Designing an antibody Fv against a MerR family transcriptional regulator

The target is a MerR family transcriptional regulator from unclassified Bacteroidota: MDKMYYKISEVSQMLGETYATLRFWESEFADRLRIHKIKGTRYYKDEDIETIKNIQYLLRKAGCTIEGAKAKLANDTHRVAARRDVSERLRAVRDELLAIRREINTTSFTDDVIID

Starting Fv, numbered sequentially along each chain: VH: EVQLVESGAEVKKPGASVKVSCKASGYTFTKYPMHWVRQAPGQRLEWMGWILVEDGGAKYSQKFQDRVTITRDTSASTAYMELSSLRSEDTAIYYCARFDESESESDDGDYVAYLDYWGQGTLVTVSS VL: QSALTQPASVSGSPGQSITISCTGTSSDVGDTTVVSWFQQHPGKAPKLMLYDVSVRASGVSSRFSGSKSGNTASLTISGLQAEDEADYYCSSFTSSNKTVFGGGTKLTVL

Predicted starting complex, target first:
């Protein structure tokens, strides 16, 4: 079921980040990311992907600078992961609510029905 | 159609700074890094650095890292290269170039990158 | 900075084939490091000809081909034409996120 390693293209698709971004983060966060390389090709483990998800959250969602993200990861990786997890759960709820709104719009022929 | 249009030629004195702009159009600016490459008259291409446009993070050639700053304005789709403490040997044409990436067509590669579109070049002349 | 080594000049007659070499270290050329080739006519910006060693950029003639063996990449131009007279540069994008250029090769069509 689970792969032992992922290629950069798979990580890029999974996280919605470009290859250039992933390579740049690897360079900037080298103390946290030690990507396995065979003949220059990168192989990512689940642990690497979790670390990259933390970096992504700090830079894209939490609004940190690169240096701010380095500091937060150095001080409390578990807190970063927990905040990321809460953020992901909130997005899942938002996406579900949007899907319900779409269903109401496509199946109702009468007045708007407010679901609150 | 992808286009990179650079700012006009500059004449500077030694010790001054220059900031060259590179306006991008025809593509999603934030999805492609931008490189800066210069070429002194009759000389080879010389890489200066690059910027990850979405994040604003940059990497520089060791030769230039004390004097070059590469930035961007995402709302204007424009990249900038600023070179300070100019010397006569900095007289050159300065190019911006877009960095593109794709999956490799070979078995052992899954990532390729290349400079696919270049600006027209900005001549910077440094003379006393 | 690591440099890629190219011959300073090459020449050939119309219709002939010529090859331009680009030699570097295993980290600059020999591993899975990406190699590109650029053509530059006088007064013009460089134009991408090949990337990923051998893949032709859009609109580039099939007369241009590329290969790599060990630490040497090669650009071959077959059926040489007058308009092929230009400077040619190889480059690589290294695993340290830096670009390295070769010194350039002046191609003269006799």
């Amino acid at each position: 079921m689970d792969k032992m390693y992922y290629k950069i293209s798979e990580v890029s698709q999974m996280l919605g980040e470009t290859y250039a971004t992933l390579r740049f983060w690897e360079s900037e966060f080298a103390d946290r990311l030690r990507i396995h390389k065979i003949k220059g090709t990168r192989y990512y483990k689940d642990e690497d992907i979790e670390t990259i998800k933390n970096i992504q959250y700090l830079l894209r969602k939490a609004g940190c600078t690169i240096e701010g993200a380095k500091a937060k990861l150095a001080n409390d990786t578990h807190r970063v992961a927990a905040r990321r997890d809460v953020s992901e759960r909130l997005r899942a709820v938002r996406d579900e609510l949007l899907a319900i709104r779409r269903e109401i719009n496509t199946t109702s022929f009468t007045d708007d029905v407010i679901i609150d | 159609e992808v286009q990179l249009v650079e700012s006009g030629a500059e004449v500077k004195k030694p010790g001054a700074s220059v900031k060259v702009s590179c306006k991008a159009s025809g593509y999603t600016f934030t999805k492609y890094p931008m490189h800066w490459v210069r070429q002194a008259p009759g000389q080879r291409l010389e890489w200066m650095g690059w910027i990850l446009v979405e994040d604003g993070g940059a990497k520089y050639s060791q030769k230039f890292q004390d004097r070059v700053t590469i930035t961007r304005d995402t709302s204007a789709s424009t990249a900038y290269m600023e070179l300070s403490s100019l010397r006569s040997e900095d007289t050159a044409i300065y190019y911006c170039a877009r960095f593109d990436e794709s999956e490799s067509e070979s078995d052992d590669g899954d990532y390729v990158a290349y400079l696919d579109y270049w600006g027209q070049g900005t001549l910077v002349t440094v003379s006393s | 900075q690591s440099a890629l080594t190219q011959p300073a000049s090459v020449s050939g007659s119309p219709g002939q084939s010529i090859t331009i070499s680009c030699t570097g270290t295993s980290s600059d050329v020999g591993d899975t490091t990406v190699v590109s080739w650029f053509q530059q006519h006088p007064g013009k910006a460089p134009k991408l000809m090949l990337y990923d060693v051998s893949v032709r950029a859009s609109g580039v003639s099939s007369r241009f081909s590329g290969s790599k063996s060990g630490n040497t990449a090669s650009l071959t131009i077959s059926g040489l034409q007058a308009e092929d007279e230009a400077d040619y540069y190889c480059s690589s994008f290294t695993s340290s996120n830096k670009t390295v250029f070769g010194g350039g090769t002046k191609l003269t069509v006799l």

All structures and outcomes here are model predictions, and none has been checked by experiment.

1. Summary for VH G109->Y + VL S95->R: a predicted improvement. In CDR-H3, Y109 brushes target T41, where glycine had no steady contact. In CDR-L3, R95 hydrogen-bonds to target R23 through its own backbone, so the new charge is no obvious explanation. Either change could be responsible, and both enter the template.

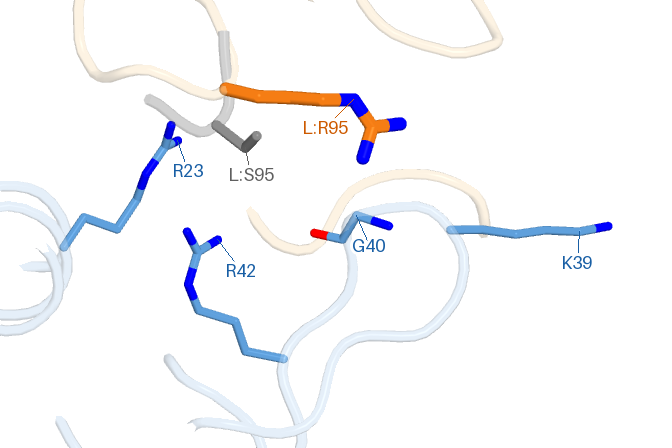
VL S95->R near target R23 and R42, with the old side chain gray, the new one orange and target residues blue. The close-ups each come from a single predicted structure, whose polar contacts are dashed; the discussion ignores those that don't recur across predictions.

2. Modelled the VH E101->D + VL F93->L variant; verdict strongly detrimental. In the template, VH E101 hydrogen-bonds to the backbone of target Y19 and A20, and VL F93 rests against target R23. The variant has no reliable pose, but the shorter aspartate plausibly cannot reach that backbone.

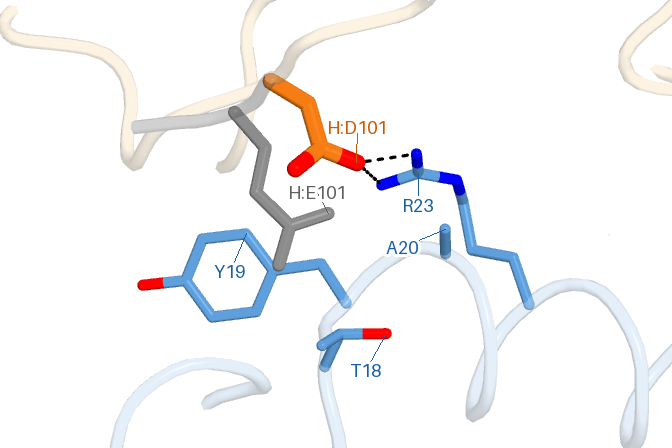
VH E101->D beside target T18, Y19 and A20.

3. The binder bearing VH E101->D + VL F93->E is predicted to stick far worse than the template. A glutamate at VL 93 could in principle pair with target R23, yet again no dependable pose emerges. The shared VH D101 is the natural suspect, though it is never tried alone.

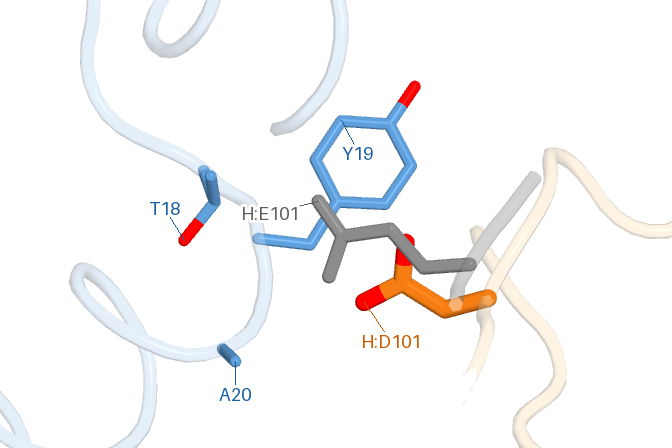
VH E101->D with target T18, Y19 and A20.

4. All told, the VL F93->L + VL R95->K variant is expected to bind more weakly. Both CDR-L3 positions lose hold of target R23, while VH W50 and F99 come off target A20. The paired changes may unsettle the fit beyond their own loop.

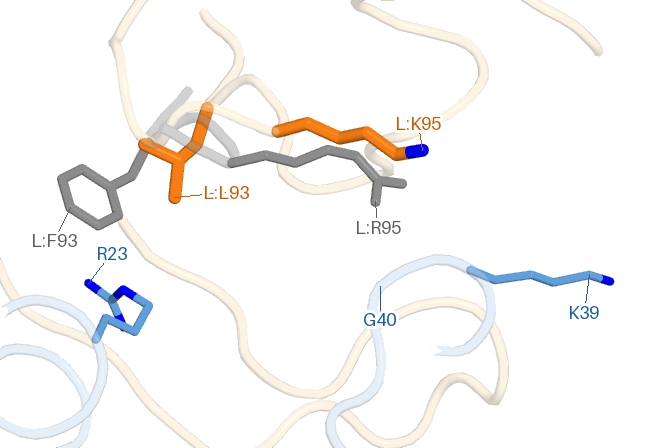
VL F93->L and VL R95->K near target R23, K39 and G40.

5. Summary for VH G57->M + VH D108->E: a predicted setback. In CDR-H2, methionine packs against target F24 and I66, which glycine only grazed, and E108 in CDR-H3 gains a backbone hydrogen bond to target T41. However, VH E54 loses its salt bridge to target R60, which may outweigh those gains.

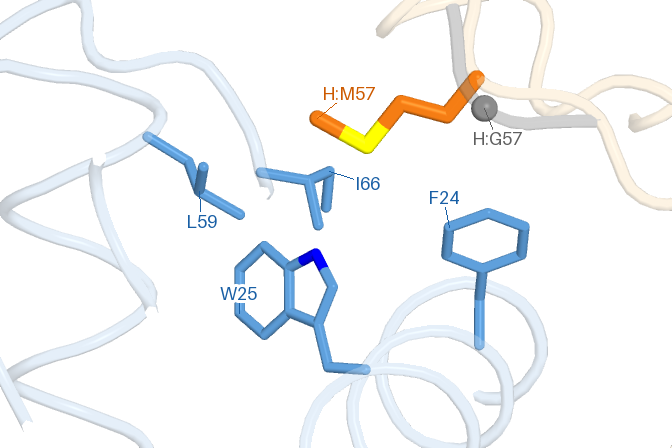
VH G57->M among target F24, W25, L59 and I66.

6. Modelled the VH L52->I + VH Y109->L variant; verdict detrimental. L52 in CDR-H2 sits against target A20, T21 and F24, and isoleucine drops the T21 contact, perhaps because it branches closer to the backbone. L109 picks up target G40, but the pair is a net loss.

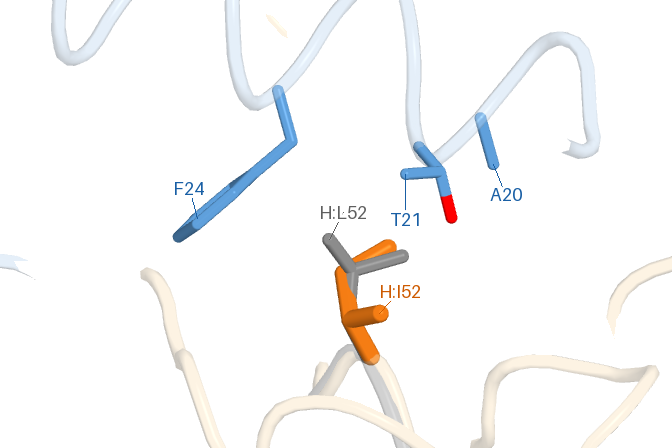
VH L52->I against target A20, T21 and F24.

7. The binder bearing VH L52->D + VH S102->P + VL D31->F is predicted to stick far worse than the template. No trustworthy pose remains. Aspartate would put a charge against the largely nonpolar surface at target A20 and F24, and proline could distort CDR-H3 beside VH E101. VL D31 had no steady contact to lose.

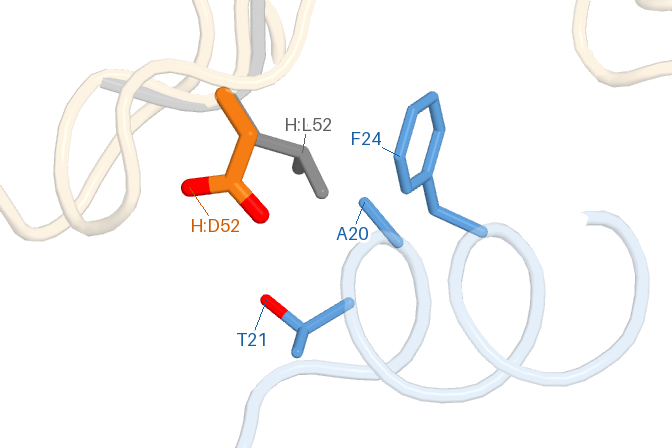
VH L52->D, laid onto the earlier design's pose, with target A20, T21 and F24.

8. All told, the VH E54->D + VH D55->L + VH F99->E variant is expected to bind more strongly. D54 keeps the salt bridge to target R60 and no longer crowds the like-charged target E17. L55 trades polar bonds for packing on target W25 and R60. In CDR-H3, E99 exchanges packing on target A20 for a salt bridge to target R23, although CDR-L3 loses hydrogen bonds to that arginine. All three join the template, with the credit undivided.

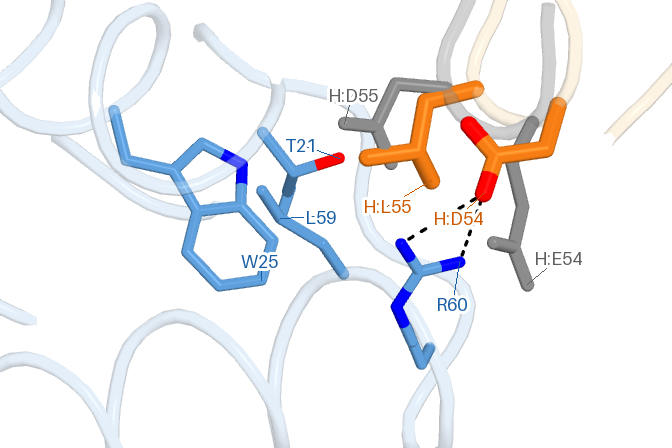
VH E54->D and VH D55->L near target W25 and R60.

9. Summary for VH E101->K + VH S102->D + VL F93->Y: a predicted setback. VH D102 packs on target Y19 and VL Y93 hydrogen-bonds to target R23, but VH K101 loses the grip on the backbone of target Y19 and A20. Lysine cannot accept hydrogen bonds from backbone amides, so this fits a need for both glutamate's reach and its carboxylate.

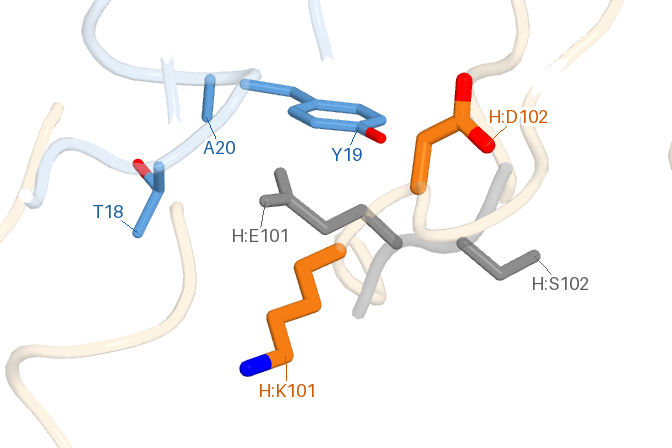
VH E101->K and VH S102->D beside target T18, Y19 and A20.

10. Modelled the VH G57->M + VL F93->L variant; verdict beneficial. VH M57 reaches across target F24, L59 and I66, a hydrophobic patch suited to a flexible nonpolar side chain. VL L93 packs on target R23, which phenylalanine was by now only skimming. Both enter the template. Each appeared earlier in weaker variants, so partner changes or the surrounding template evidently matter.

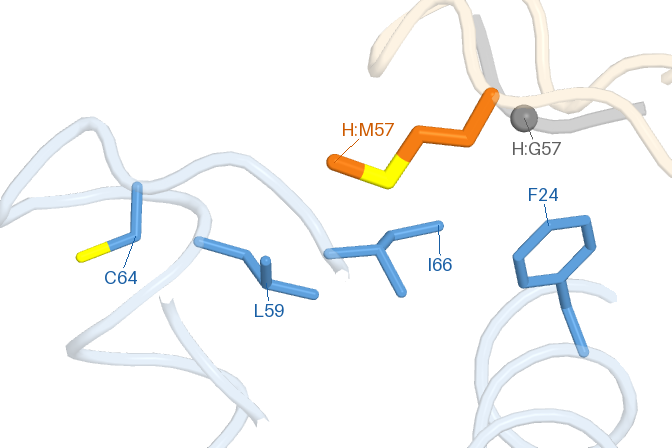
VH G57->M among target F24, L59, C64 and I66.

11. The binder bearing VH A58->S + VL T32->Y is predicted to stick about as well as the template. VH 58 still only grazes target F24, and the tyrosine in CDR-L1 leans on target K39 as threonine did. Neither adds a contact, and the template stands.

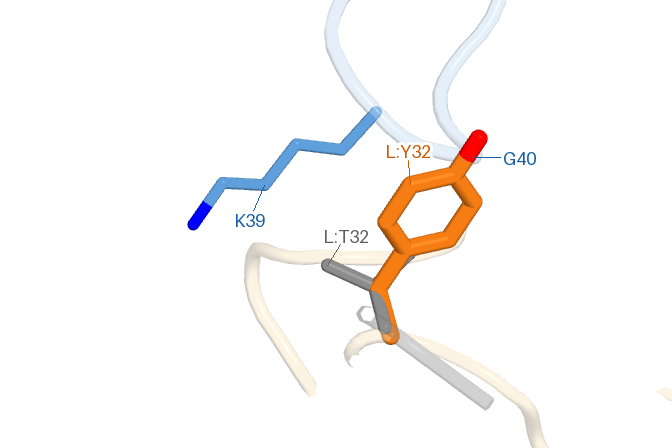
VL T32->Y next to target K39 and G40.

12. All told, the VH A58->M + VH Y109->E variant is expected to bind about the same. Even methionine at VH 58 makes only glancing contact with target F24. E109 loosens the packing that tyrosine now has on target G40, suggesting the ring is dispensable here. Neither change is kept.

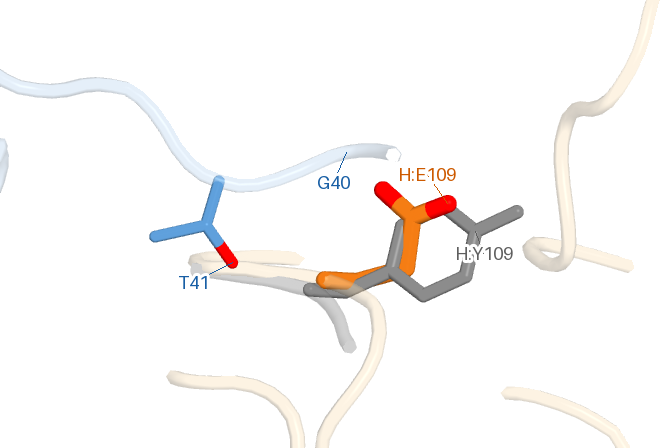
VH Y109->E near target G40 and T41.

13. Summary for VH L55->N + VH D108->S: a predicted setback. Polar N55 gives up leucine's packing on target W25 and scarcely reaches target R60. S108 loses the salt bridge to target K39 and the backbone bond to target G40 that D108 has in this template, bonding instead to target T41. Either loss could matter.

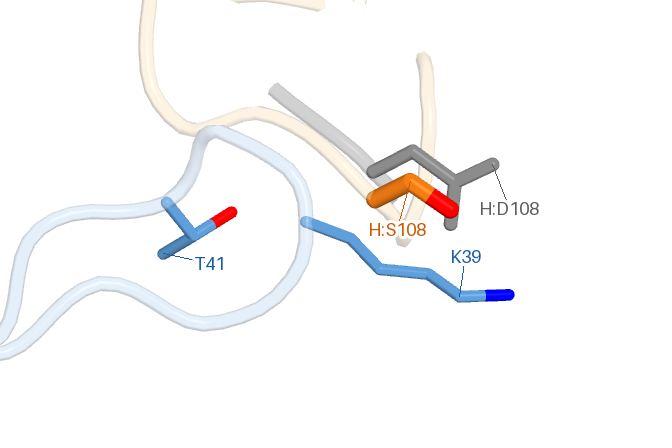
VH D108->S near target K39 and T41.

14. Modelled the VH D108->H + VL R95->K variant; verdict inconsequential. Histidine also surrenders the bonds to target K39 and G40, while VL 95 just brushes target K37 either way. Those bonds therefore look expendable, which points tentatively to VH L55->N as the previous variant's problem. The template is unchanged.

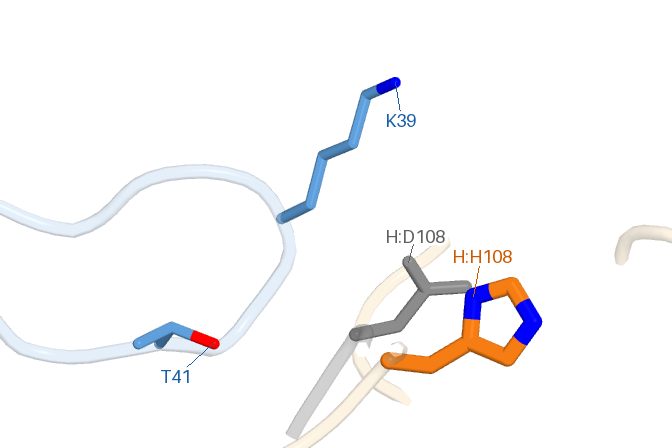
VH D108->H near target K39 and T41.

15. The binder bearing VH E99->F + VL R95->S is predicted to stick worse than the template. Both changes restore starting residues. VH F99 regains target A20 but forfeits the salt bridge to target R23, and VH W50 also comes off that arginine. VL 95 stays marginal, so the lost charge pair is the likelier cause.

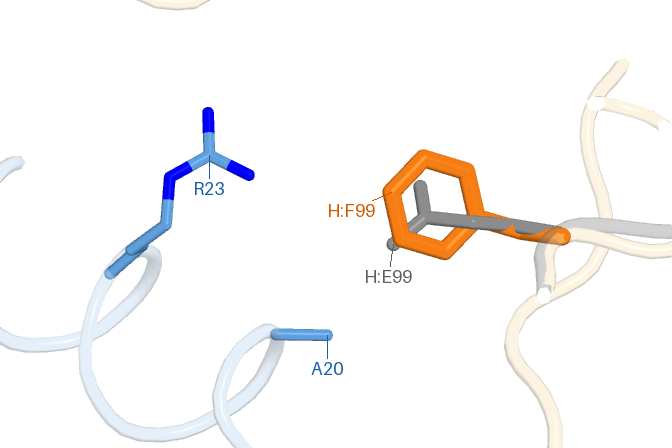
VH E99->F with target A20 and R23.

The best design is variant 10, predicted to bind far better than the start. It carries VH E54->D + D55->L + G57->M + F99->E + G109->Y and VL F93->L + S95->R: VH: EVQLVESGAEVKKPGASVKVSCKASGYTFTKYPMHWVRQAPGQRLEWMGWILVDLGMAKYSQKFQDRVTITRDTSASTAYMELSSLRSEDTAIYYCAREDESESESDDYDYVAYLDYWGQGTLVTVSS VL: QSALTQPASVSGSPGQSITISCTGTSSDVGDTTVVSWFQQHPGKAPKLMLYDVSVRASGVSSRFSGSKSGNTASLTISGLQAEDEADYYCSSLTRSNKTVFGGGTKLTVL

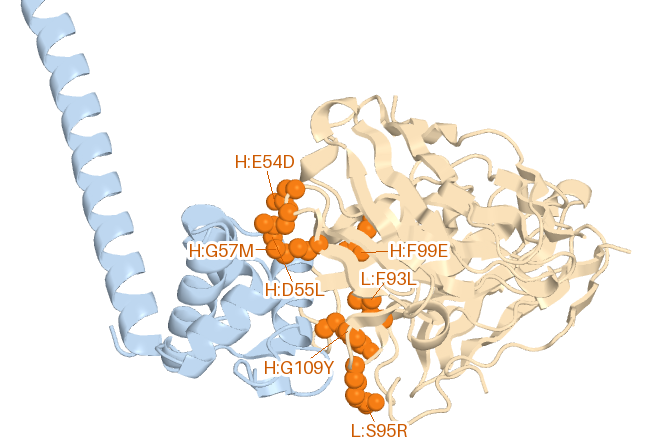
The whole final complex, with the target pale blue, the binder pale orange and side chains that differ from the start as orange spheres.

For this target, the predictions favor a hydrophobic CDR-H2 backed by well-placed acids. VH W50, L52, L55 and M57 cover target A20, F24, W25, L59 and I66. VH D54 pairs with target R60, and VH K59 with target E28. VH E101 holds the backbone of target Y19 and A20, while VH E99 pairs with target R23, flanked by VH Y111 and VL L93 and N97. VH D110 grips target G40 through R42.

Since changes always came in groups, the cautions are inferences: avoid shortening VH E101 or reversing its charge, replacing VH L52, making VH 55 polar, or removing the acid at VH 99. VH 58 and VL 32 appear tolerant, as do VH 108 and 109 for some substitutions.